Substitutions in a minibinder against a UDP-galactopyranose mutase domain protein

The target is a UDP-galactopyranose mutase C-terminal domain-containing protein from Clostridiaceae.

Target sequence: MYFDYVIVGAGVCGITLAERIVTEMKNNVLLIEKKNYIGGKCFDYYDEKGNLKGKYGLHVFYTDLQHVWNYVNCFAQWDTMEQHSSLYKYIGIPIGGYTKMFKNMLNKKVKILLNTNYKETIKDIKYNKLIYTGELDYYFDYKFKPIDYDSYTSFDRYKNYYELTKYEKDVTFLGGLTEYKHFTMDRSIDCTLKLFYKDIFPVDNNCL

Starting binder: MKERYMELYNRYLDDPNGAFDEALAVINQMSYEEIDEVFRSEGFEVDMEAILSDDRLSDEEKKYVFAAFLIILMQMKRRQ

Here is the predicted structure of the unmutated complex.
Amino acid sequence: MYFDYVIVGAGVCGITLAERIVTEMKNNVLLIEKKNYIGGKCFDYYDEKGNLKGKYGLHVFYTDLQHVWNYVNCFAQWDTMEQHSSLYKYIGIPIGGYTKMFKNMLNKKVKILLNTNYKETIKDIKYNKLIYTGELDYYFDYKFKPIDYDSYTSFDRYKNYYELTKYEKDVTFLGGLTEYKHFTMDRSIDCTLKLFYKDIFPVDNNCL
Amino acid sequence: MKERYMELYNRYLDDPNGAFDEALAVINQMSYEEIDEVFRSEGFEVDMEAILSDDRLSDEEKKYVFAAFLIILMQMKRRQ
């Protein structure tokens, strides 16, 4: 089985990157997620009474980045407000929830494996590039001991793992977990779009 | 709190644009812990730590953001 890209983690970054690759490129993408659901912290569902619920709460989306707002509006209609904060110009929640929006982003072209440990599965898969969006200590088999991702106080240990990433061939690290930072949803999308158009599918550098 | 919230919701139905000033008035009477608890009780995650740590925003501007979030909650509840 062959894929141009294997993406580890079906959070906002992984979903955004998968969407960009399949829409803009004629490439095969495998998205691997250890949990039984997509969307990470944004995962939502309808309960038995028909009310929209978030497993981690219903996250409010906010951004001042026009290109991010334009991007997410391609995949959902929104309950939204603008006009009262220039720094948080666009505020909203997608109608029908984030999981519905993420399913629209992924469409039929992305192969998705849930409940899957990528380390075992990837041994049986031929691929060109790996995109990793998870925890760096787990990626490196806890070589320097675990990092604290709740308080984000393990800066020295993180830096040691980060140095190891520089020697990984054909692997790209993406997202707040790999940068050891809390990312808002709009920052996760923004950094993913930037990575895509800078490093994966560069366009227009000579047209500016 | 419940009475203020219900008054705000009824005002939102009558004049959605005017409801922001009333939402801001409600938010201004609350601590950040109280604001977080109101949103949590409604099932919302408002990224309290991220917004409070955003050095680009004054305390007043953070309150504006939470007032806008309250309006989004009302839009969603009206739909449900």

All structures and binding outcomes here are computed predictions, and none has been measured.

Are G43A and I51Y likely to strengthen binding? No, they are probably neutral, and the starting design remains the current lead. The pose shifts, and binder loop position 43 loses its backbone hydrogen bond to target Leu58. In binder helix 4, Tyr51 leaves target Tyr88, keeps Tyr62 and bonds to the Val60 backbone. Binder Asp47 takes up bonding to target Leu58, which may compensate.

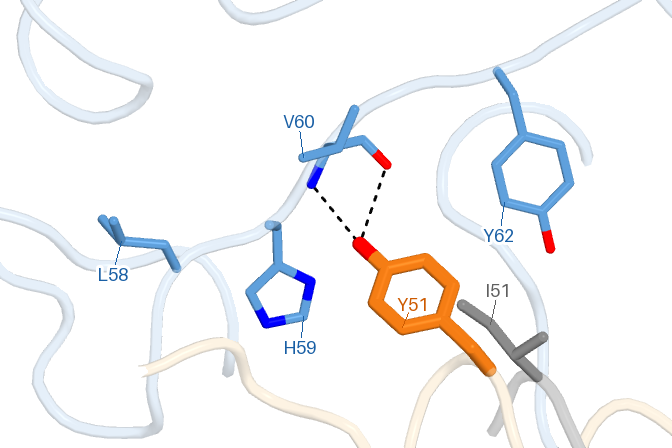
I51Y near target Leu58, His59, Val60 and Tyr62, with the old binder laid onto the new pose, the old side chain gray, the new orange and target residues blue. Throughout, dashed lines are the polar contacts of just the one model drawn; some don't hold up in repeat predictions, and the text doesn't count them.

Do E45A and L57N help or harm predicted binding? Neither, really. In the binder's loops, Ala45 still lies against target Gly57 and His59 but loses a backbone bond to Val60, while Asn57 trades packing on target Tyr88 for a hydrogen bond to the Leu87 backbone. A new salt bridge from binder Arg56 to target Asp64 may offset the losses.

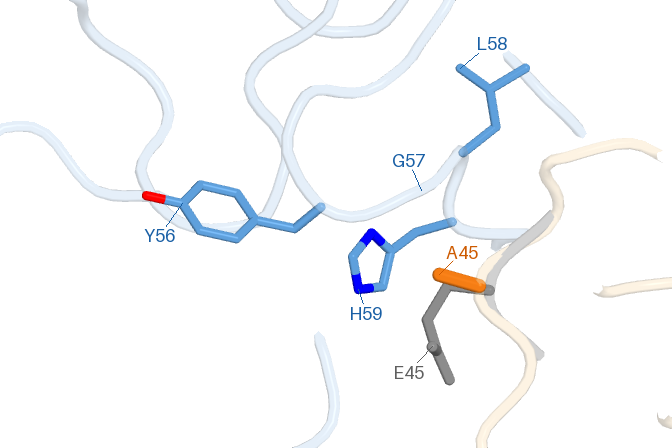
E45A beside target Tyr56, Gly57, Leu58 and His59.

Is modelled binding worse or better with E45M and V65A? Neither; it is about unchanged. Binder Met45 keeps the backbone bond to target Leu58 and loses the one to Val60, as alanine does. In binder helix 5, the smaller Ala65 still reaches target Tyr88.

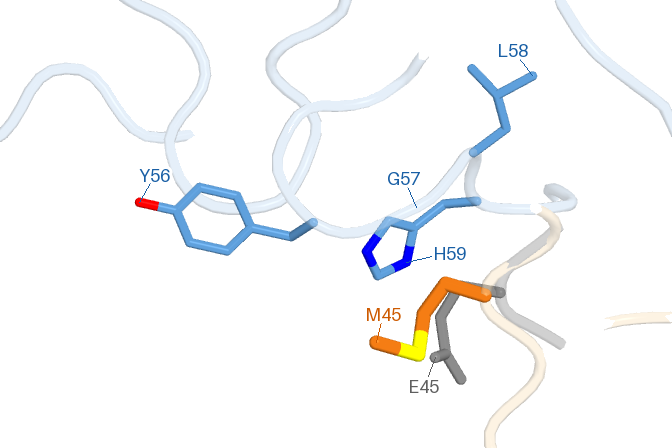
E45M beside target Tyr56, Gly57, Leu58 and His59.

Are D47E and D54H likely to strengthen binding? No, they probably weaken it. In the binder's loops, the longer Glu47 still hydrogen-bonds to target Tyr62 but no longer rests against it, and His54 loses the aspartate's bond to target Tyr88. Short carboxylates may fit these tyrosines better, though either substitution could be responsible.

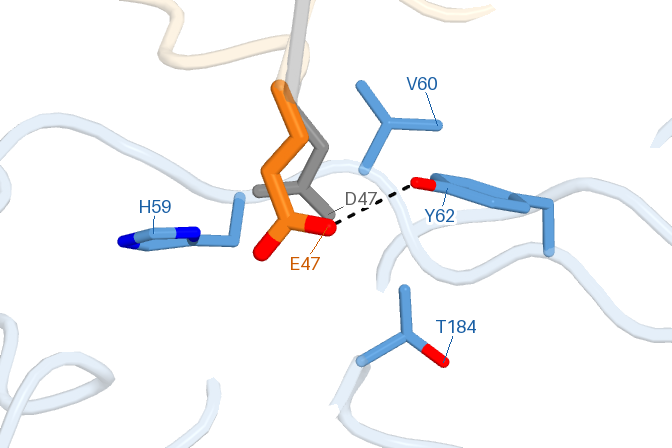
D47E with target His59, Val60, Tyr62 and Thr184.

Do A68S and R79E, both in binder helix 5, help or harm? Neither, according to the prediction. Ser68, like alanine, only grazes target Met81 and Ile91. Binder Glu79 replaces a salt bridge to target Asp79 with a nearby like charge. That should be unfavorable, but a new bridge from binder Arg56 to target Asp64 may balance it.

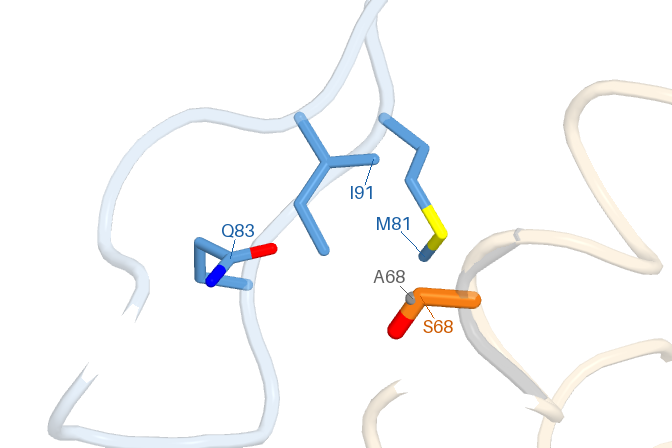
A68S with target Met81, Gln83 and Ile91.

Is predicted binding worse or better with A68F and F69Y? Worse. In binder helix 5, Phe68 presses into a target patch including Val60, Met81 and Ile91. Binder Tyr69 leaves target Tyr62 and Ile91 and bonds to the backbone of Leu58 and His59. The pose shifts and binder Gly43 and Phe44 lose contacts, suggesting that the added bulk disturbs the existing fit.

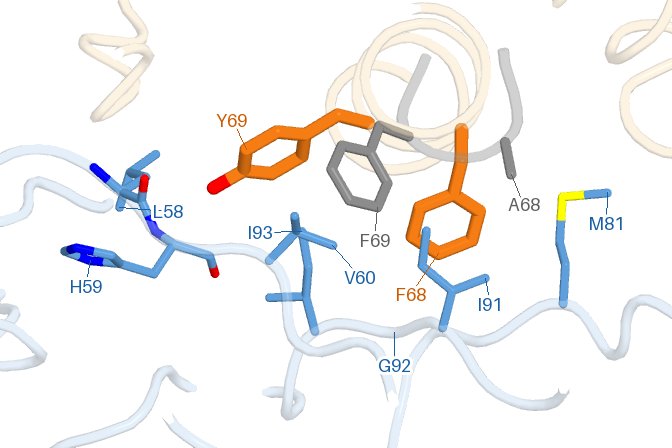
F69Y and A68F among target residues including Leu58, Val60, Met81 and Ile91.

Are E45S and A50G likely to strengthen binding? No, this mutant is probably neutral. Binder Ser45 keeps its backbone bond to target Leu58, and Gly50 in binder helix 4 gives up only a faint contact with target Tyr62. With three different replacements tolerated, position 45 seems to work mainly through its backbone.

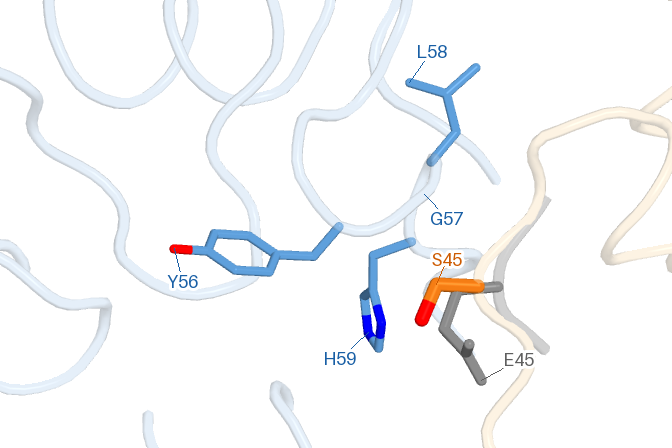
E45S beside target Tyr56, Gly57, Leu58 and His59.

Do G43I and M76W help or harm predicted binding? They harm it badly. Binder Ile43 retains the backbone bond to target Leu58, and Trp76 in helix 5 touches target Ile93 as well as Leu58. However, binder Glu45 loses its bond to target Val60, and binder Asp47 leaves target Tyr62. Neutral mutants share those losses, so the contacts do not explain so large a drop.

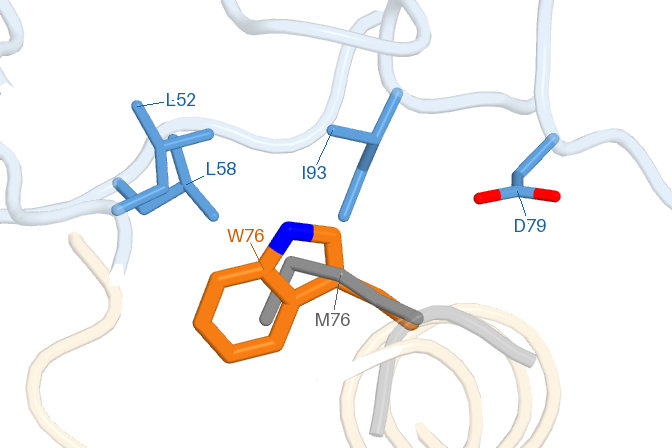
M76W with target Leu52, Leu58, Asp79 and Ile93.

Is computed binding worse or better with V46S and F69Y? Far worse. Binder loop position 46 only brushes the target before and after. Where binder Phe69 lies against target Val60, Tyr62 and Ile91, Tyr69 keeps only Val60, and the shifted pose breaks the bond from binder Glu45 to target Leu58. Both Tyr69 mutants fare poorly, so a hydroxyl may not suit this hydrophobic patch, although neither isolates it.

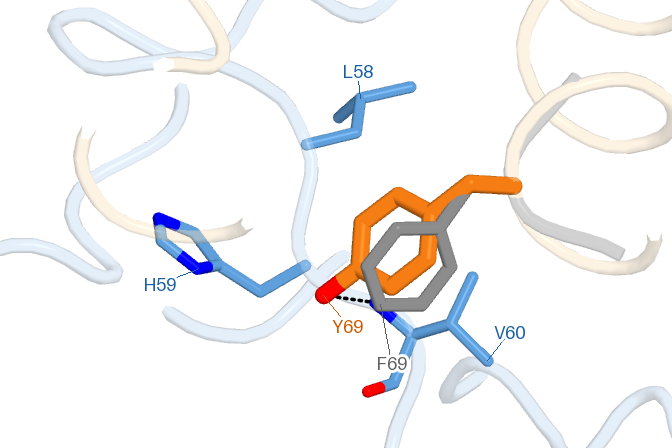
F69Y near target Leu58, His59 and Val60, with the old binder laid onto the new pose.

Are D54A and A68W likely to strengthen binding? No, they probably weaken it greatly. The binder cannot be placed reliably, so its new contacts are unknown. Its Ala54 lacks the carboxylate that bonds to target Tyr88, and tryptophan may be too large for the space beside target Met81 and Ile91.

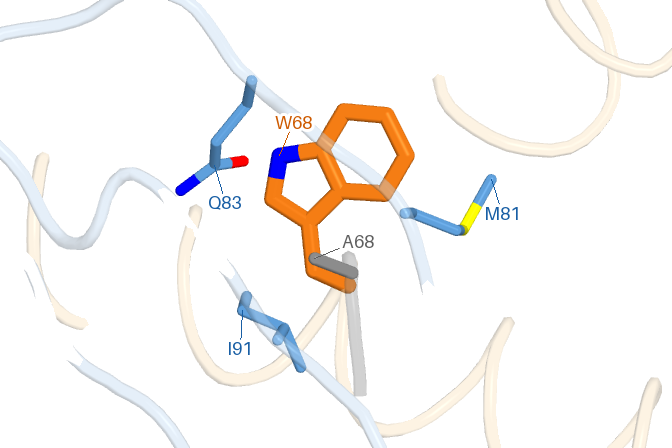
A68W with target Met81, Gln83 and Ile91.

Do I51V and I71M help or harm modelled binding? Neither, really. The binder's shorter Val51 loses target Tyr62 but keeps Tyr88, and its Met71 in helix 5 meets target Met81 as isoleucine does. These modest hydrophobic exchanges appear to preserve enough packing.

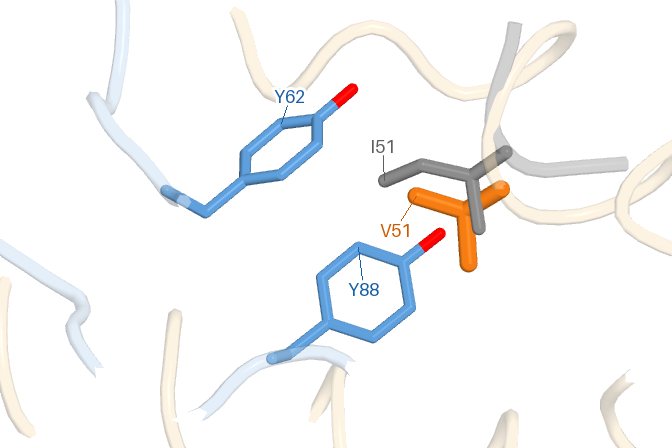
I51V with target Tyr62 and Tyr88.

Is predicted binding worse or better with F20L and M76L? About unchanged. Leu20 in binder helix 2 loses the aromatic ring's contact with target Met81, and binder Leu76 moves from target Leu58 to Leu52. Neither original contact seems essential in this pose.

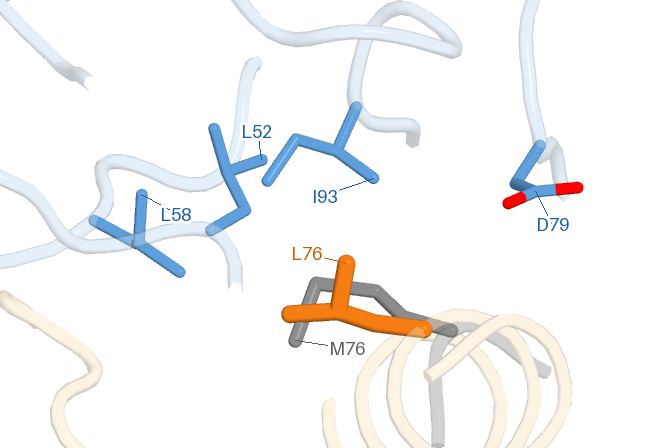
M76L with target Leu52, Leu58, Asp79 and Ile93.

Are E42Q and Q75R likely to strengthen binding? Yes, likely, and this mutant becomes the current lead. In binder helix 5, Arg75 keeps glutamine's hydrogen bond to the target Thr80 backbone and adds a salt bridge to target Asp79. Binder Arg56 also pairs with target Asp64. Position 42 in binder helix 3 makes no lasting contact before or after, so arginine is the more plausible cause, though removing a negative charge could contribute.

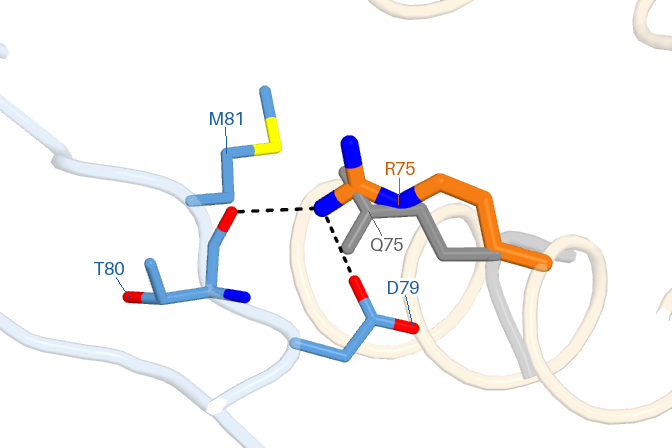
Q75R with target Asp79, Thr80 and Met81.

Do R11Q and G18T help or harm the current lead's predicted binding? Neither, really. Binder position 11 in helix 1 and loop position 18 have no steady contact with the target in either design, which fits the lack of effect.

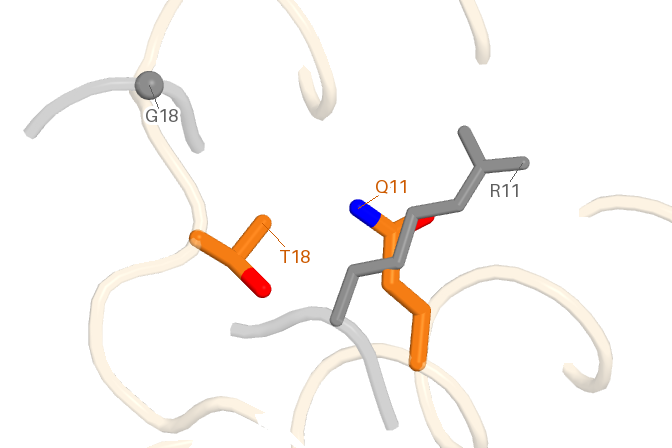
R11Q and G18T, with no target residue near enough to draw.

Is modelled binding worse or better with R11Q and V65I? Worse. Binder Gln11 again stays clear of the target, while the larger Ile65 moves from target Tyr88 to Tyr62. As the pose shifts, binder Asp54 makes the same switch and binder Asp47 loses target Tyr62. New bonds from binder Arg56 to target Thr184 and Asp186 apparently do not compensate.

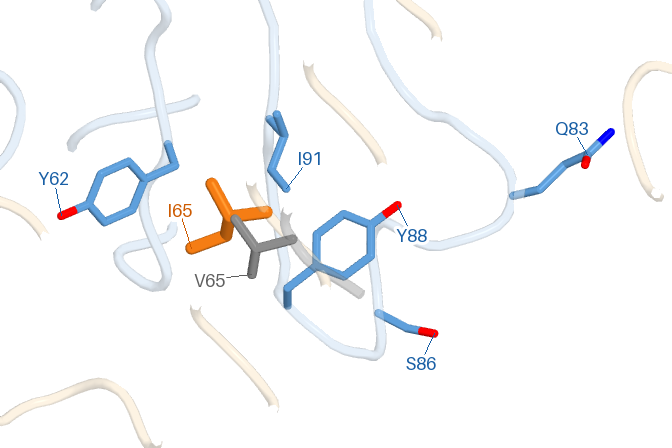
V65I with target Tyr62, Gln83, Ser86, Tyr88 and Ile91.

Are Y9M and V65I likely to strengthen binding? Yes, likely, and both join the current lead. This time binder Ile65 keeps target Tyr88 while adding Tyr62 and Leu87. The pose shifts, bringing binder Tyr12 against target Met81 and into hydrogen bonds with Glu82 and His84, while binder Gly43 and Phe44 release target Leu58. Position 9 in binder helix 1 has no steady target contact before or after, but Met9 may help that helix settle. The effect of Ile65 seems to depend on its partner substitution and the pose.

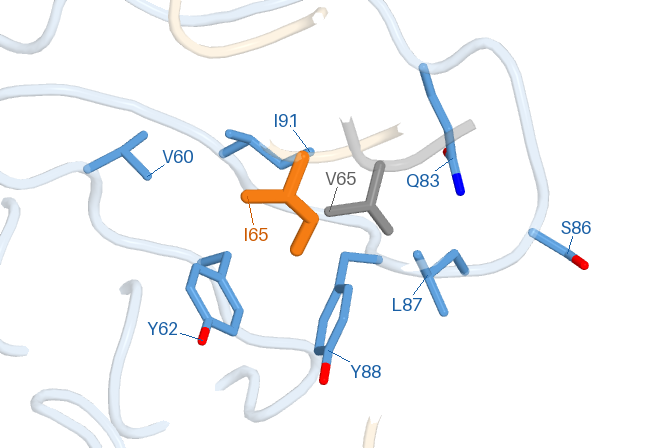
V65I among target residues including Tyr62, Leu87 and Tyr88.

Do A68L and I71V help or harm predicted binding? They harm it greatly. Binder Leu68 still meets target Met81 and Ile91, and binder Val71 still meets that methionine. Yet the pose shifts, restoring contacts at binder Gly43 and Phe44 while pulling binder Tyr12 off target Met81, Glu82 and His84. Crowding at position 68 is a reasonable inference, since mutants with phenylalanine or tryptophan there also suffer, while serine is tolerated.

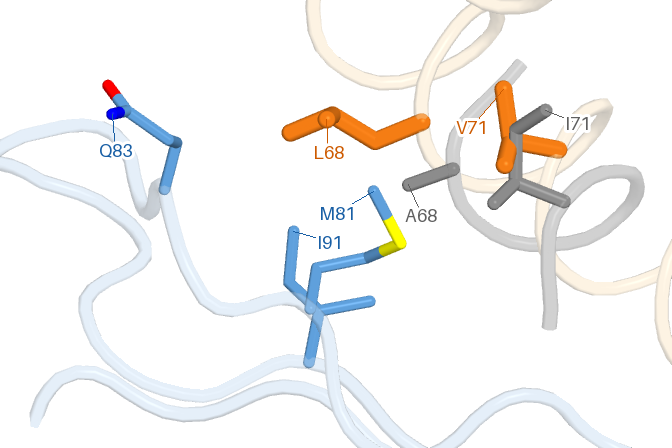
A68L and I71V with target Met81, Gln83 and Ile91.

Which design comes out best? The one carrying Y9M, E42Q, V65I and Q75R, which has a confidently modelled interface and is predicted to bind far better than the start.

Final binder: MKERYMELMNRYLDDPNGAFDEALAVINQMSYEEIDEVFRSQGFEVDMEAILSDDRLSDEEKKYIFAAFLIILMRMKRRQ

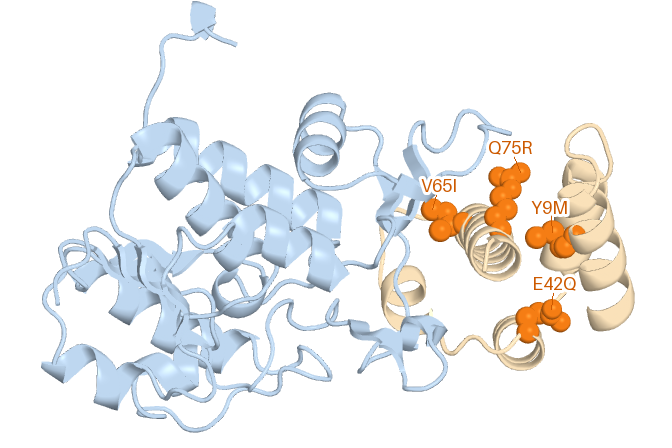
The final complex, with the target pale blue, the binder pale orange and the changed side chains as orange spheres.

What does this target want from a binder? The predictions favor a hydrophobic face on binder helix 5. In the final pose, Ile65 covers target Tyr62, Leu87 and Tyr88, while binder Phe69, Ile72 and Leu73 together cover target Leu58, Val60, Met81, Ile91 and Ile93. Positive charges suit the end of that helix, where binder Arg75 now pairs with target Glu82 and binder Arg79 with target Asp79, although the latter bridge appears dispensable in the starting pose.

Around this core, the predictions favor binder Tyr12 and Tyr64 against target His84, and binder Arg56 beside target Asp186. They also favor short aspartates at binder positions 47 and 54, which bond to target His59 and Tyr62 respectively. Binder position 45 offers its backbone to target Leu58 and accepts varied side chains in the starting design.

The predictions favor keeping binder position 68 small, and avoiding tyrosine at 69 and the bulky pairing of G43I with M76W. Because every mutant carries two substitutions, these preferences for single positions remain inferences.